The target was ribosome maturation factor RimM from Clostridia.

Target sequence: MREYITIGKVLCPWGVKGQVKVEPLTDDITRYQKLKSIFVEEDSALKAYDVESVIFLKKRFVVLKLQGIDTVDSAESFRDRYIMVHRKDAVKLPEGHYFICDIIGMEVYNEEDGTLLGRIKDVMKTGANDVYVVELESGRELLIPAIREVVKSIDIENKKMAVKLMEGML

Starting minibinder sequence: MSLREKMKKVFLGIVELRPDKEGEYMEAMRIGNKFLEADSKEEKEKYLKQLEEMLVQAEKEYNEFLSSILNQ

Computed backbone of the complex, before any changes:
């Protein structure tokens, strides 16, 4: 398991006081409300930053003010960087909910016959049920709905997902 | 923008407008998968057009819903 969980990606500076606009990479963006500190990878090391304030934009984005980051120029250095927290400090997810970083790369098996279908290439966030993008062994892509009728089991430790294919999904 | 990227954008537009409508989510998924399976640009464009029509309809229904709330 990864020791650190990626929870967002910095898109750009926001405002004039060094705030940054963040695209959340977690299921529940409200976790950002109680965030006290984050980590950013800098030159192959993680550097901690204290969070001074959090603003939510249109239910899609989060604006963070980080302690010591006070100008547009300093905020610009964060562009395209990932924001992380220690796994022990990550929000405890309800049963049946998963971090995107734990889902990406999972092997996907047909639940009925155990055959390997492919691997999770991407997760499309929708605001309700997510969509898993599976890269099949042929190199083609398959979209599957992240719903209980389709996703029958997820084994994070072994990186395996079992799915029940429904008519019209292929 | 590639056809694949355009398809994903249109698909997300449909789903994000009405996350409560499972029927539209599943139908858009079915058409999106037909797009991904199609071998020719012409077939891909056919399925993309179907998704674009779904998006227009979803937008129309959403705007009608908003109008009904604002007029009450």
């Amino acid at each position: 398991m990864r020791e650190y969980i990626t929870i967002g990606k910095v898109l750009c500076p926001w405002g004039v006081k060094g705030q940054v606009k963040v695209e959340p990479l977690t299921d529940d963006i409200t976790r950002y409300q109680k965030l006290k500190s984050i980590f950013v990878e800098e030159d192959s090391a993680l550097k901690a930053y204290d969070v001074e304030s959090v603003i939510f934009l249109k239910k899609r984005f989060v604006v963070l003010k980080l302690q010591g980051i006070d100008t547009v120029d300093s905020a610009e250095s964060f562009r395209d960087r990932y924001i992380m927290v220690h796994r022990k400090d990550a929000v405890k997810l309800p049963e049946g909910h998963y971090f995107i970083c734990d889902i990406i790369g999972m092997e996907v098996y047909n639940e009925e016959d155990g055959t390997l279908l492919g691997r999770i290439k991407d997760v499309m966030k929708t605001g309700a049920n997510d969509v898993y993008v599976v890269e099949l062994e042929s190199g083609r892509e398959l979209l599957i709905p992240a719903i209980r009728e389709v996703v029958k089991s997820i084994d994070i430790e072994n990186k395996k997902m079992a799915v029940k294919l429904m008519e019209g999904m292929l | 923008m590639s056809l694949r990227e355009k398809m994903k954008k249109v698909f997300l537009g449909i789903v994000e407008l009405r996350p409560d409508k499972e029927g539209e989510y599943m139908e858009a998924m079915r058409i999106g998968n037909k797009f991904l399976e199609a071998d020719s640009k012409e077939e891909k464009e056919k399925y993309l057009k179907q998704l674009e029509e779904m998006l227009v309809q979803a937008e129309k229904e959403y705007n009608e819903f908003l109008s009904s709330i604002l007029n009450q």

Every structure and every effect on binding described here was predicted by computation, and none was measured.

The first candidate carried E37A, in the binder's second helix, where the glutamate had rested against the target's R140. Predicted binding went up relative to the starting design. A37 made a backbone hydrogen bond to R140, and the binder's D39 gained a salt bridge with the same arginine. Shortening the side chain may have let R140 settle between these partners. This candidate became the reference, the best design so far and the base for further edits.

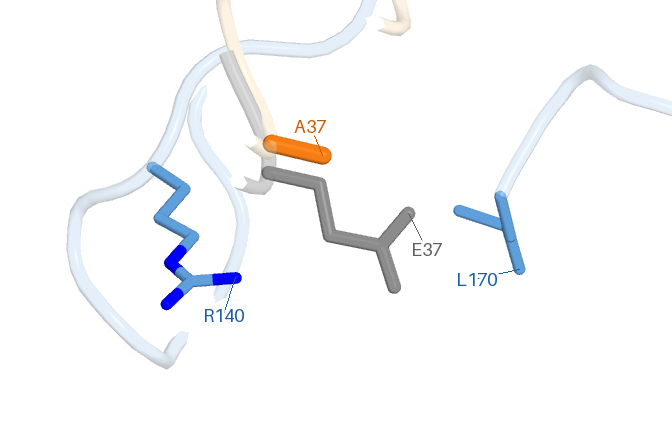
E37A beside target residues R140 and L170, with the old side chain in gray, the new one in orange and the target's residues in blue. The close-ups each come from a single predicted structure, whose polar contacts are dashed; the text goes by what most predictions agree on, which may be fewer bonds.

M26I replaced a second-helix methionine that lay against the target's P145. The variant's modelled grip on the target was about as tight as before. Isoleucine kept the contact with P145, suggesting that either hydrophobic side chain could cover the proline ring. The reference retained M26.

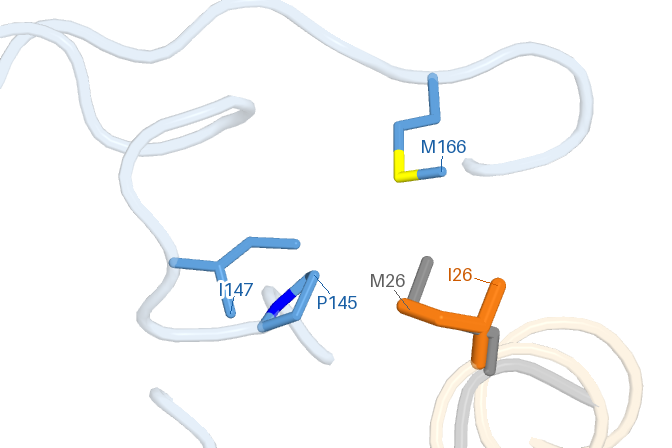
M26I with target residues P145, I147 and M166.

The next candidate combined V15R in the first helix, where valine touched the target's T126, with M26L at the contact with target P145. When these edits were introduced, the predicted complex was weaker. Both new residues kept those partners, but the binder's A37 and D39 lost their bonds to target R140. The contacts did not explain that distant loss or show which edit was responsible, and neither edit was kept.

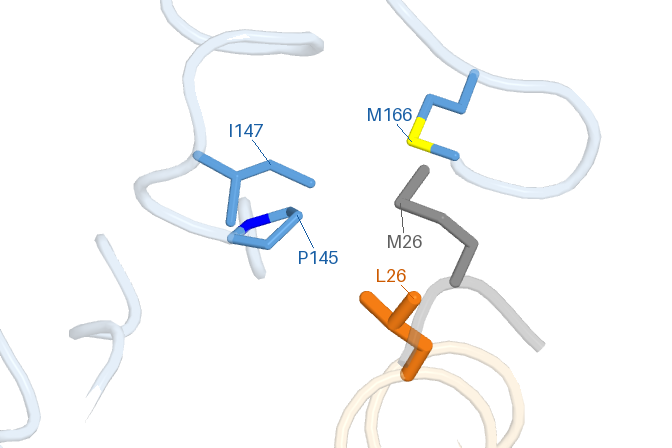
M26L with target residues P145, I147 and M166.

E22I changed a second-helix glutamate that had no steady target contact in the reference. The variant's predicted affinity for the target increased. I22 only grazed the target's N129, so new packing offered little explanation. In the starting design E22 had sat near the target's E149, and removing a negative charge may have eased repulsion there. E22I joined E37A in the reference.

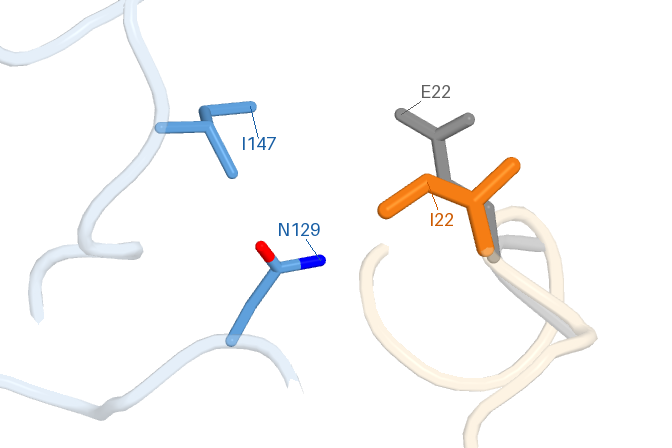
E22I with target residues N129 and I147.

F11L, V15A and A37K were tried together. On the target, F11 had covered M124 and V131, V15 had met T126, and A37 now only brushed R140. In silico, the combination lowered affinity. L11 made just glancing contact with target M124, V131 and L143, while A15 still reached T126. K37 lay against target R140 and L170 and hydrogen bonded to the L170 backbone. Elsewhere the binder gained packing through M7 and N33, but its Y25 lost a hydrogen bond to the backbone of target A146. Losing the broad phenylalanine ring was a plausible cost, though that edit was not tested alone. The reference stood.

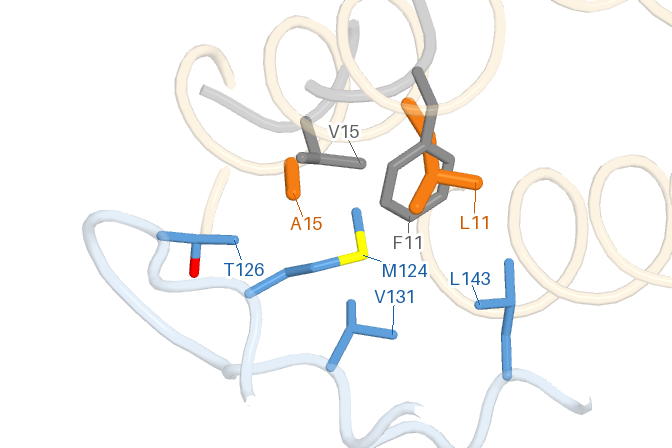
F11L and V15A with target residues M124, T126, V131 and L143.

Another candidate brought together K8P, L12E and Y25D. In the first helix, K8 and L12 had both touched the target's M124, and K8 had formed a salt bridge with target E141. In the second, Y25 had lain against target N129, V131 and P145 and hydrogen bonded to the backbone of D130 and A146. Predicted binding fell far below that of the reference, and the binder could not be placed reliably on the target. Proline can disrupt a helix, and carboxylates are costly to bury against nonpolar groups, so any of the edits could have contributed. All were dropped.

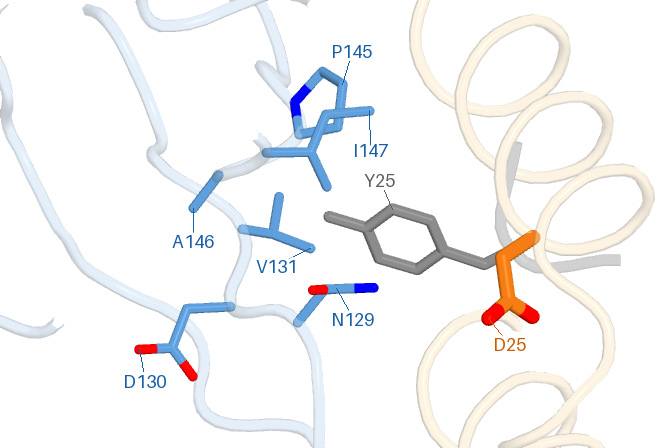
Y25D, with the variant laid onto the reference's pose, among target residues N129, D130, V131, P145, A146 and I147.

L12W enlarged the first-helix leucine that rested on the target's M124. The variant's computed grip was looser than before. Tryptophan reached target R60 and K125 as well as M124, but the binder's K8 lost contact with M124 and its E16 with target T126. The bulky ring probably gained its contacts at its neighbours' expense, and L12 was retained.

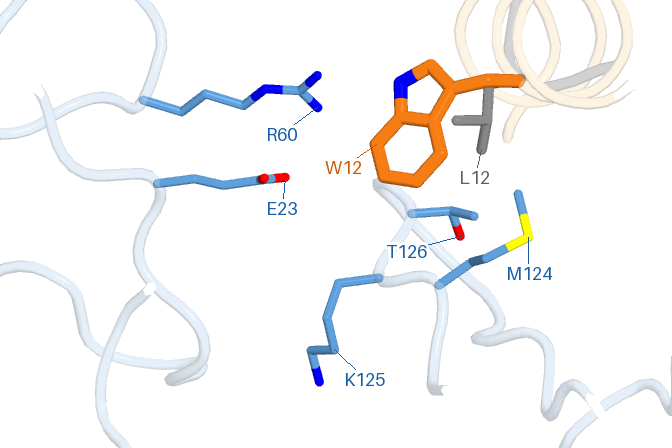
L12W with target residues E23, R60, M124, K125 and T126.

N33S shortened a second-helix asparagine that both leaned on the target's L143 and hydrogen bonded to its backbone. With serine introduced, the predicted complex was far weaker, and no dependable binding arrangement emerged. Serine can form hydrogen bonds, but it probably lacked the reach and geometry of the amide against this target strand. The edit was discarded.

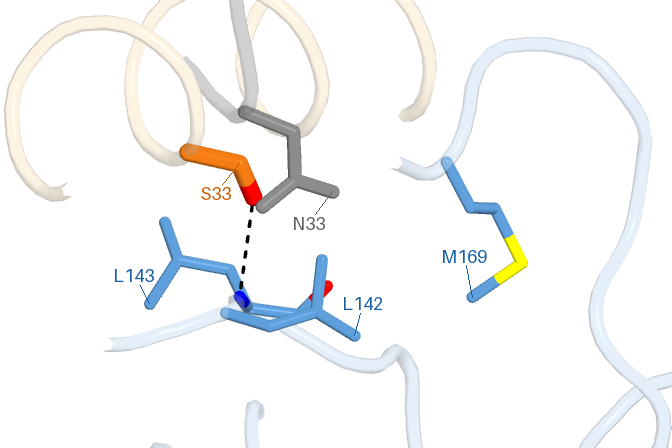
N33S with target residues L142, L143 and M169.

N33L exchanged the same asparagine, with its packing and backbone hydrogen bond at target L143, for a nonpolar residue of similar size. The variant's predicted affinity decreased sharply, and its position on the target was again uncertain. Taken with the serine result, this suggested that neither bulk nor polarity alone was enough, and that the site needed a hydrogen-bonding group at a particular distance from the helix. N33 stayed.

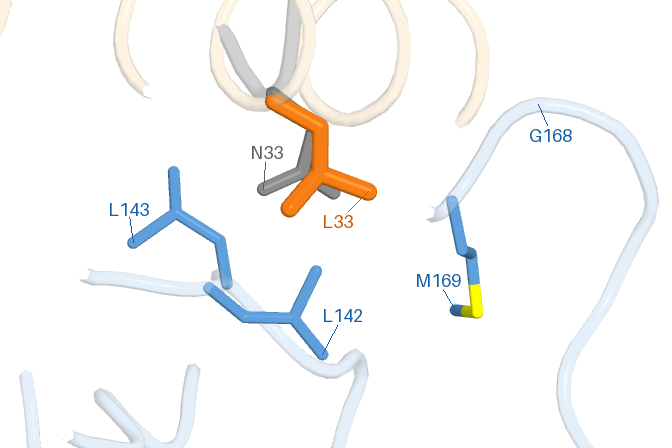
N33L, with the variant laid onto the reference's pose, beside target residues L142, L143, G168 and M169.

R4K was paired with G32Q. In the first helix, R4 had packed against and formed a salt bridge with the target's E141, close to the like charge of target K121. In the second, G32 had scarcely met target L143. In silico, the pair lowered affinity greatly. K4 kept the salt bridge and stayed near K121 but lost the packing, while Q32 pressed on L143. Contacts shifted elsewhere too, with the hydrogen bond from binder Y25 to the target's A146 backbone giving way to one at N129. Glutamine may have crowded a spot where glycine allowed a close approach, but its effect could not be separated from that of R4K. Neither was adopted.

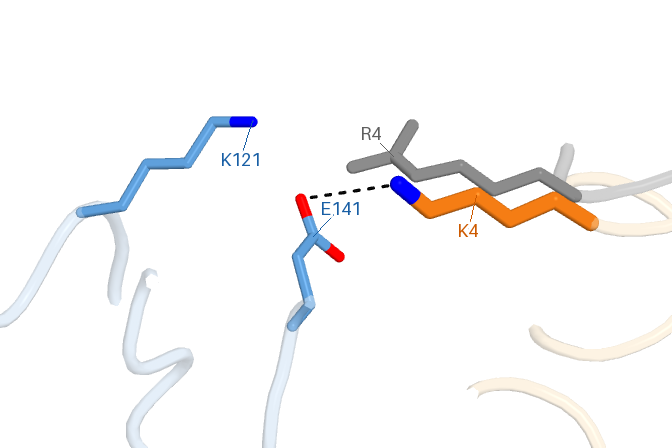
R4K with target residues K121 and E141.

E16N and N33G altered a first-helix glutamate that touched the target's T126 and the asparagine bonded to the backbone of target L143. Computed binding was far down against the reference, with no trustworthy placement of the binder. Glycine removed the amide and may also have loosened the helix. This agreed with the other edits at position 33, although the share due to E16N remained unknown. The reference was unchanged.

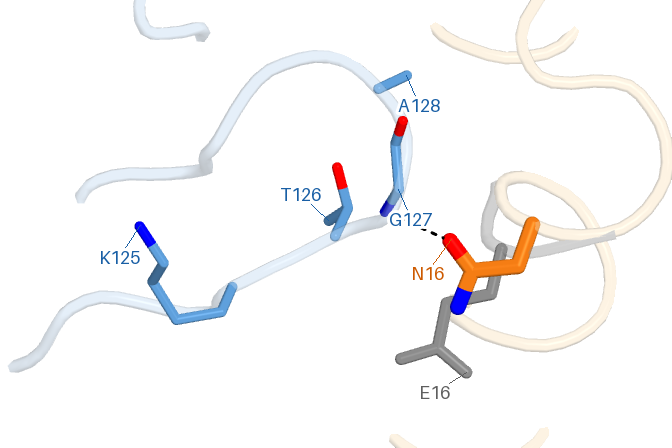
E16N with target residues K125, T126, G127 and A128.

P19A came with M29F. P19, in the loop between the helices, had skimmed the target's A128, while M29 in the second helix had sat on the hydrophobic patch of target V131, L143, I144 and P145. The variant's predicted grip was tighter than before. A19 still only skimmed A128, and F29 occupied the same patch as the methionine. Binder F11 gained contact with target L143, and binder N33 with L142. In exchange, the binder's V15 left target T126, and its Y25 lost packing on N129 and the bond to the D130 backbone. A rigid aromatic ring may have filled the patch better than a flexible chain, although a change in the loop could also have helped. Both edits entered the reference.

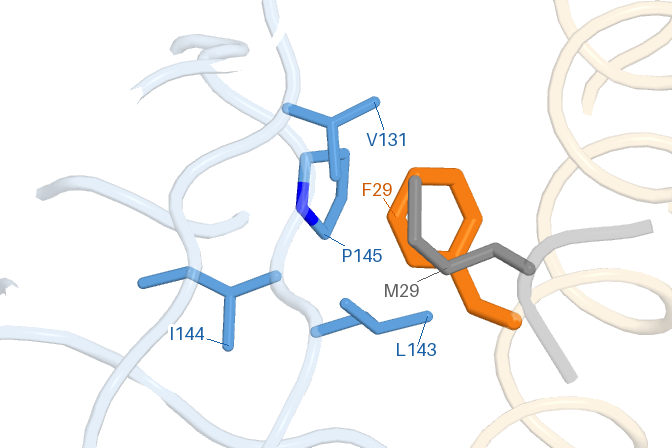
M29F with target residues V131, L143, I144 and P145.

F29W put a larger ring where phenylalanine had covered target V131, L143, I144 and P145. When it was introduced, the modelled complex was much weaker, and no reliable bound structure was found. The patch apparently had a size or shape limit that the indole exceeded. F29 remained.

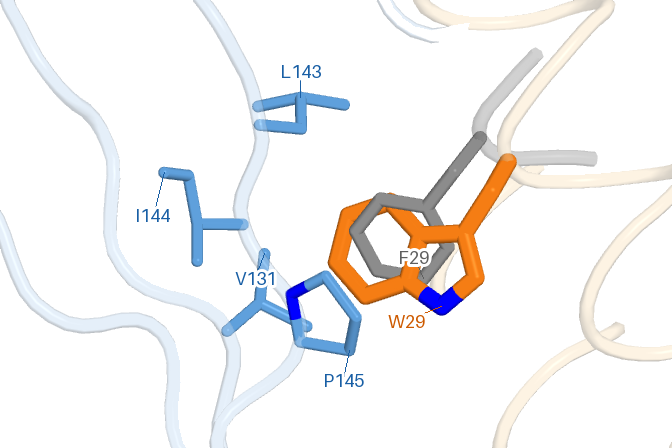
F29W with target residues V131, L143, I144 and P145.

I22A, Y25L and L36R all fell along the second helix. On the target, I22 had lightly touched I147, Y25 had rested on P145, and L36 had lain across E141 and L143. The variant's expected affinity decreased by a large margin. A22 had no steady contact, and L25 left P145 and only grazed target N129. R36 formed a salt bridge with E141 and still touched L143, while binder V15 gained contact with target V131. The new charge pair evidently could not offset the combined changes, among which the loss of tyrosine against proline was a plausible cost. None was carried forward.

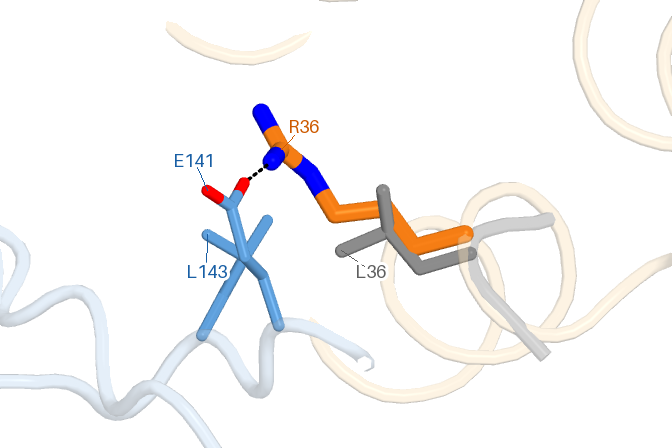
L36R with target residues E141 and L143.

R4T and G13K in the first helix were combined with K34R in the second. Of the old residues, only R4 had a steady contact, its salt bridge with the target's E141. In silico, these edits raised affinity. None of the new residues touched the target steadily, so the contacts did not explain the gain, though the salt bridge from position 4 appeared dispensable in this setting. The candidate became the reference.

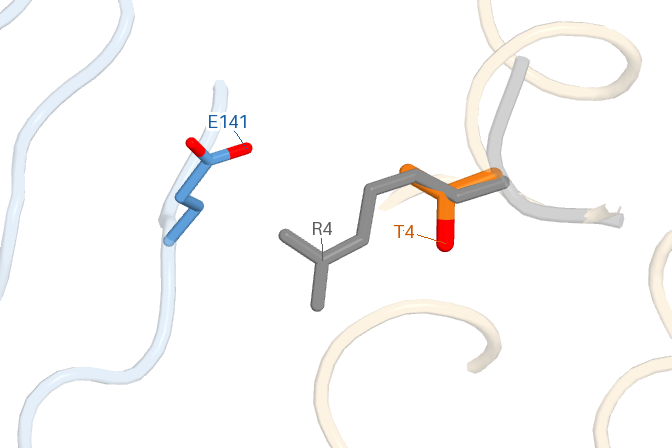
R4T with target residue E141.

L12P and Y25R replaced a leucine that lay on target M124 and V131, and a tyrosine that hydrogen bonded to target N129 and covered P145. Predicted binding went down against the reference. P12 kept M124 but lost V131, and R25 kept the hydrogen bond but lost P145. New contacts from binder M7, V15 and M26 to target L143, T126 and I147, respectively, did not compensate. Reduced packing at the edited sites and proline strain in the first helix were both possible causes. The edits were set aside.

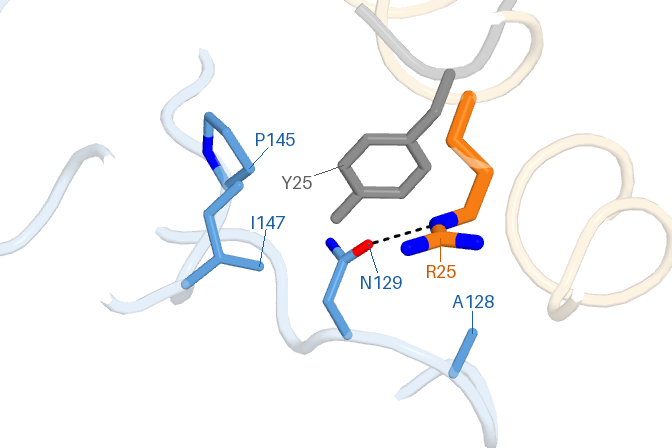
Y25R with target residues A128, N129, P145 and I147.

F29L placed a smaller, aliphatic side chain where the ring had contacted target V131, L143, I144 and P145. The variant's modelled grip was far looser than before. Leucine no longer reached I144. Binder F11 shifted from target L143 to M124, and binder E16 and A37 lost their contacts with target G127 and R140, despite gains at binder V15 and Y25. Leucine probably underfilled a patch that methionine could span, phenylalanine fitted better and tryptophan overfilled. F29 was kept.

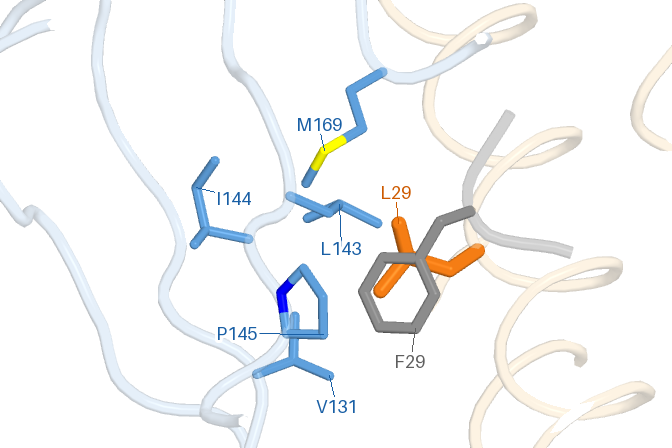
F29L with target residues V131, L143, I144, P145 and M169.

The best design overall was the candidate that added R4T, G13K and K34R to the earlier E37A, E22I, P19A and M29F. Its predicted binding was far better than that of the starting design, and its interface was modelled with confidence.

Final sequence: MSLTEKMKKVFLKIVELRADKIGEYMEAFRIGNRFLAADSKEEKEKYLKQLEEMLVQAEKEYNEFLSSILNQ

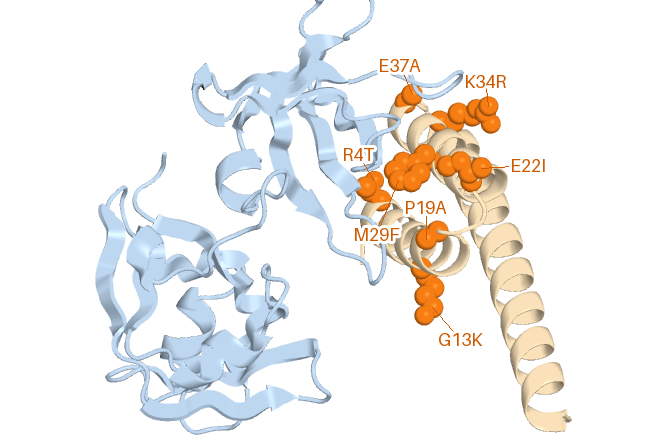
The whole final complex, with the target in pale blue, the binder in pale orange and the side chains that differ from the start as orange spheres.

The predictions favored a binder that covered the target's hydrophobic strand residues V131, L143, I144 and P145 while hydrogen bonding to the L143 backbone. The clearest preferences, backed by single edits, were for phenylalanine at binder position 29 over leucine or tryptophan, and for asparagine at 33 over serine or leucine. Leucine at 12 suited target M124 and V131, and position 26 accepted methionine or isoleucine against P145. An uncharged isoleucine at 22 and a small alanine at 37 each did better than glutamate.

Evidence from combined edits was less certain, but it supported keeping aromatic residues at binder positions 11 and 25, and possibly glycine at 32. In the final model, binder K8 paired with target E141, L36 lay across E141 and L143, and E16 and R30 rested on the target's loop residues G127 and G168. The predictions argued against tryptophan at 12 or 29 and against losing the amide at 33. Candidates that put proline in the first helix or charges in place of hydrophobic contact residues also fared worse, and extra contacts at the edges did not make up for a poorer fit on the central patch.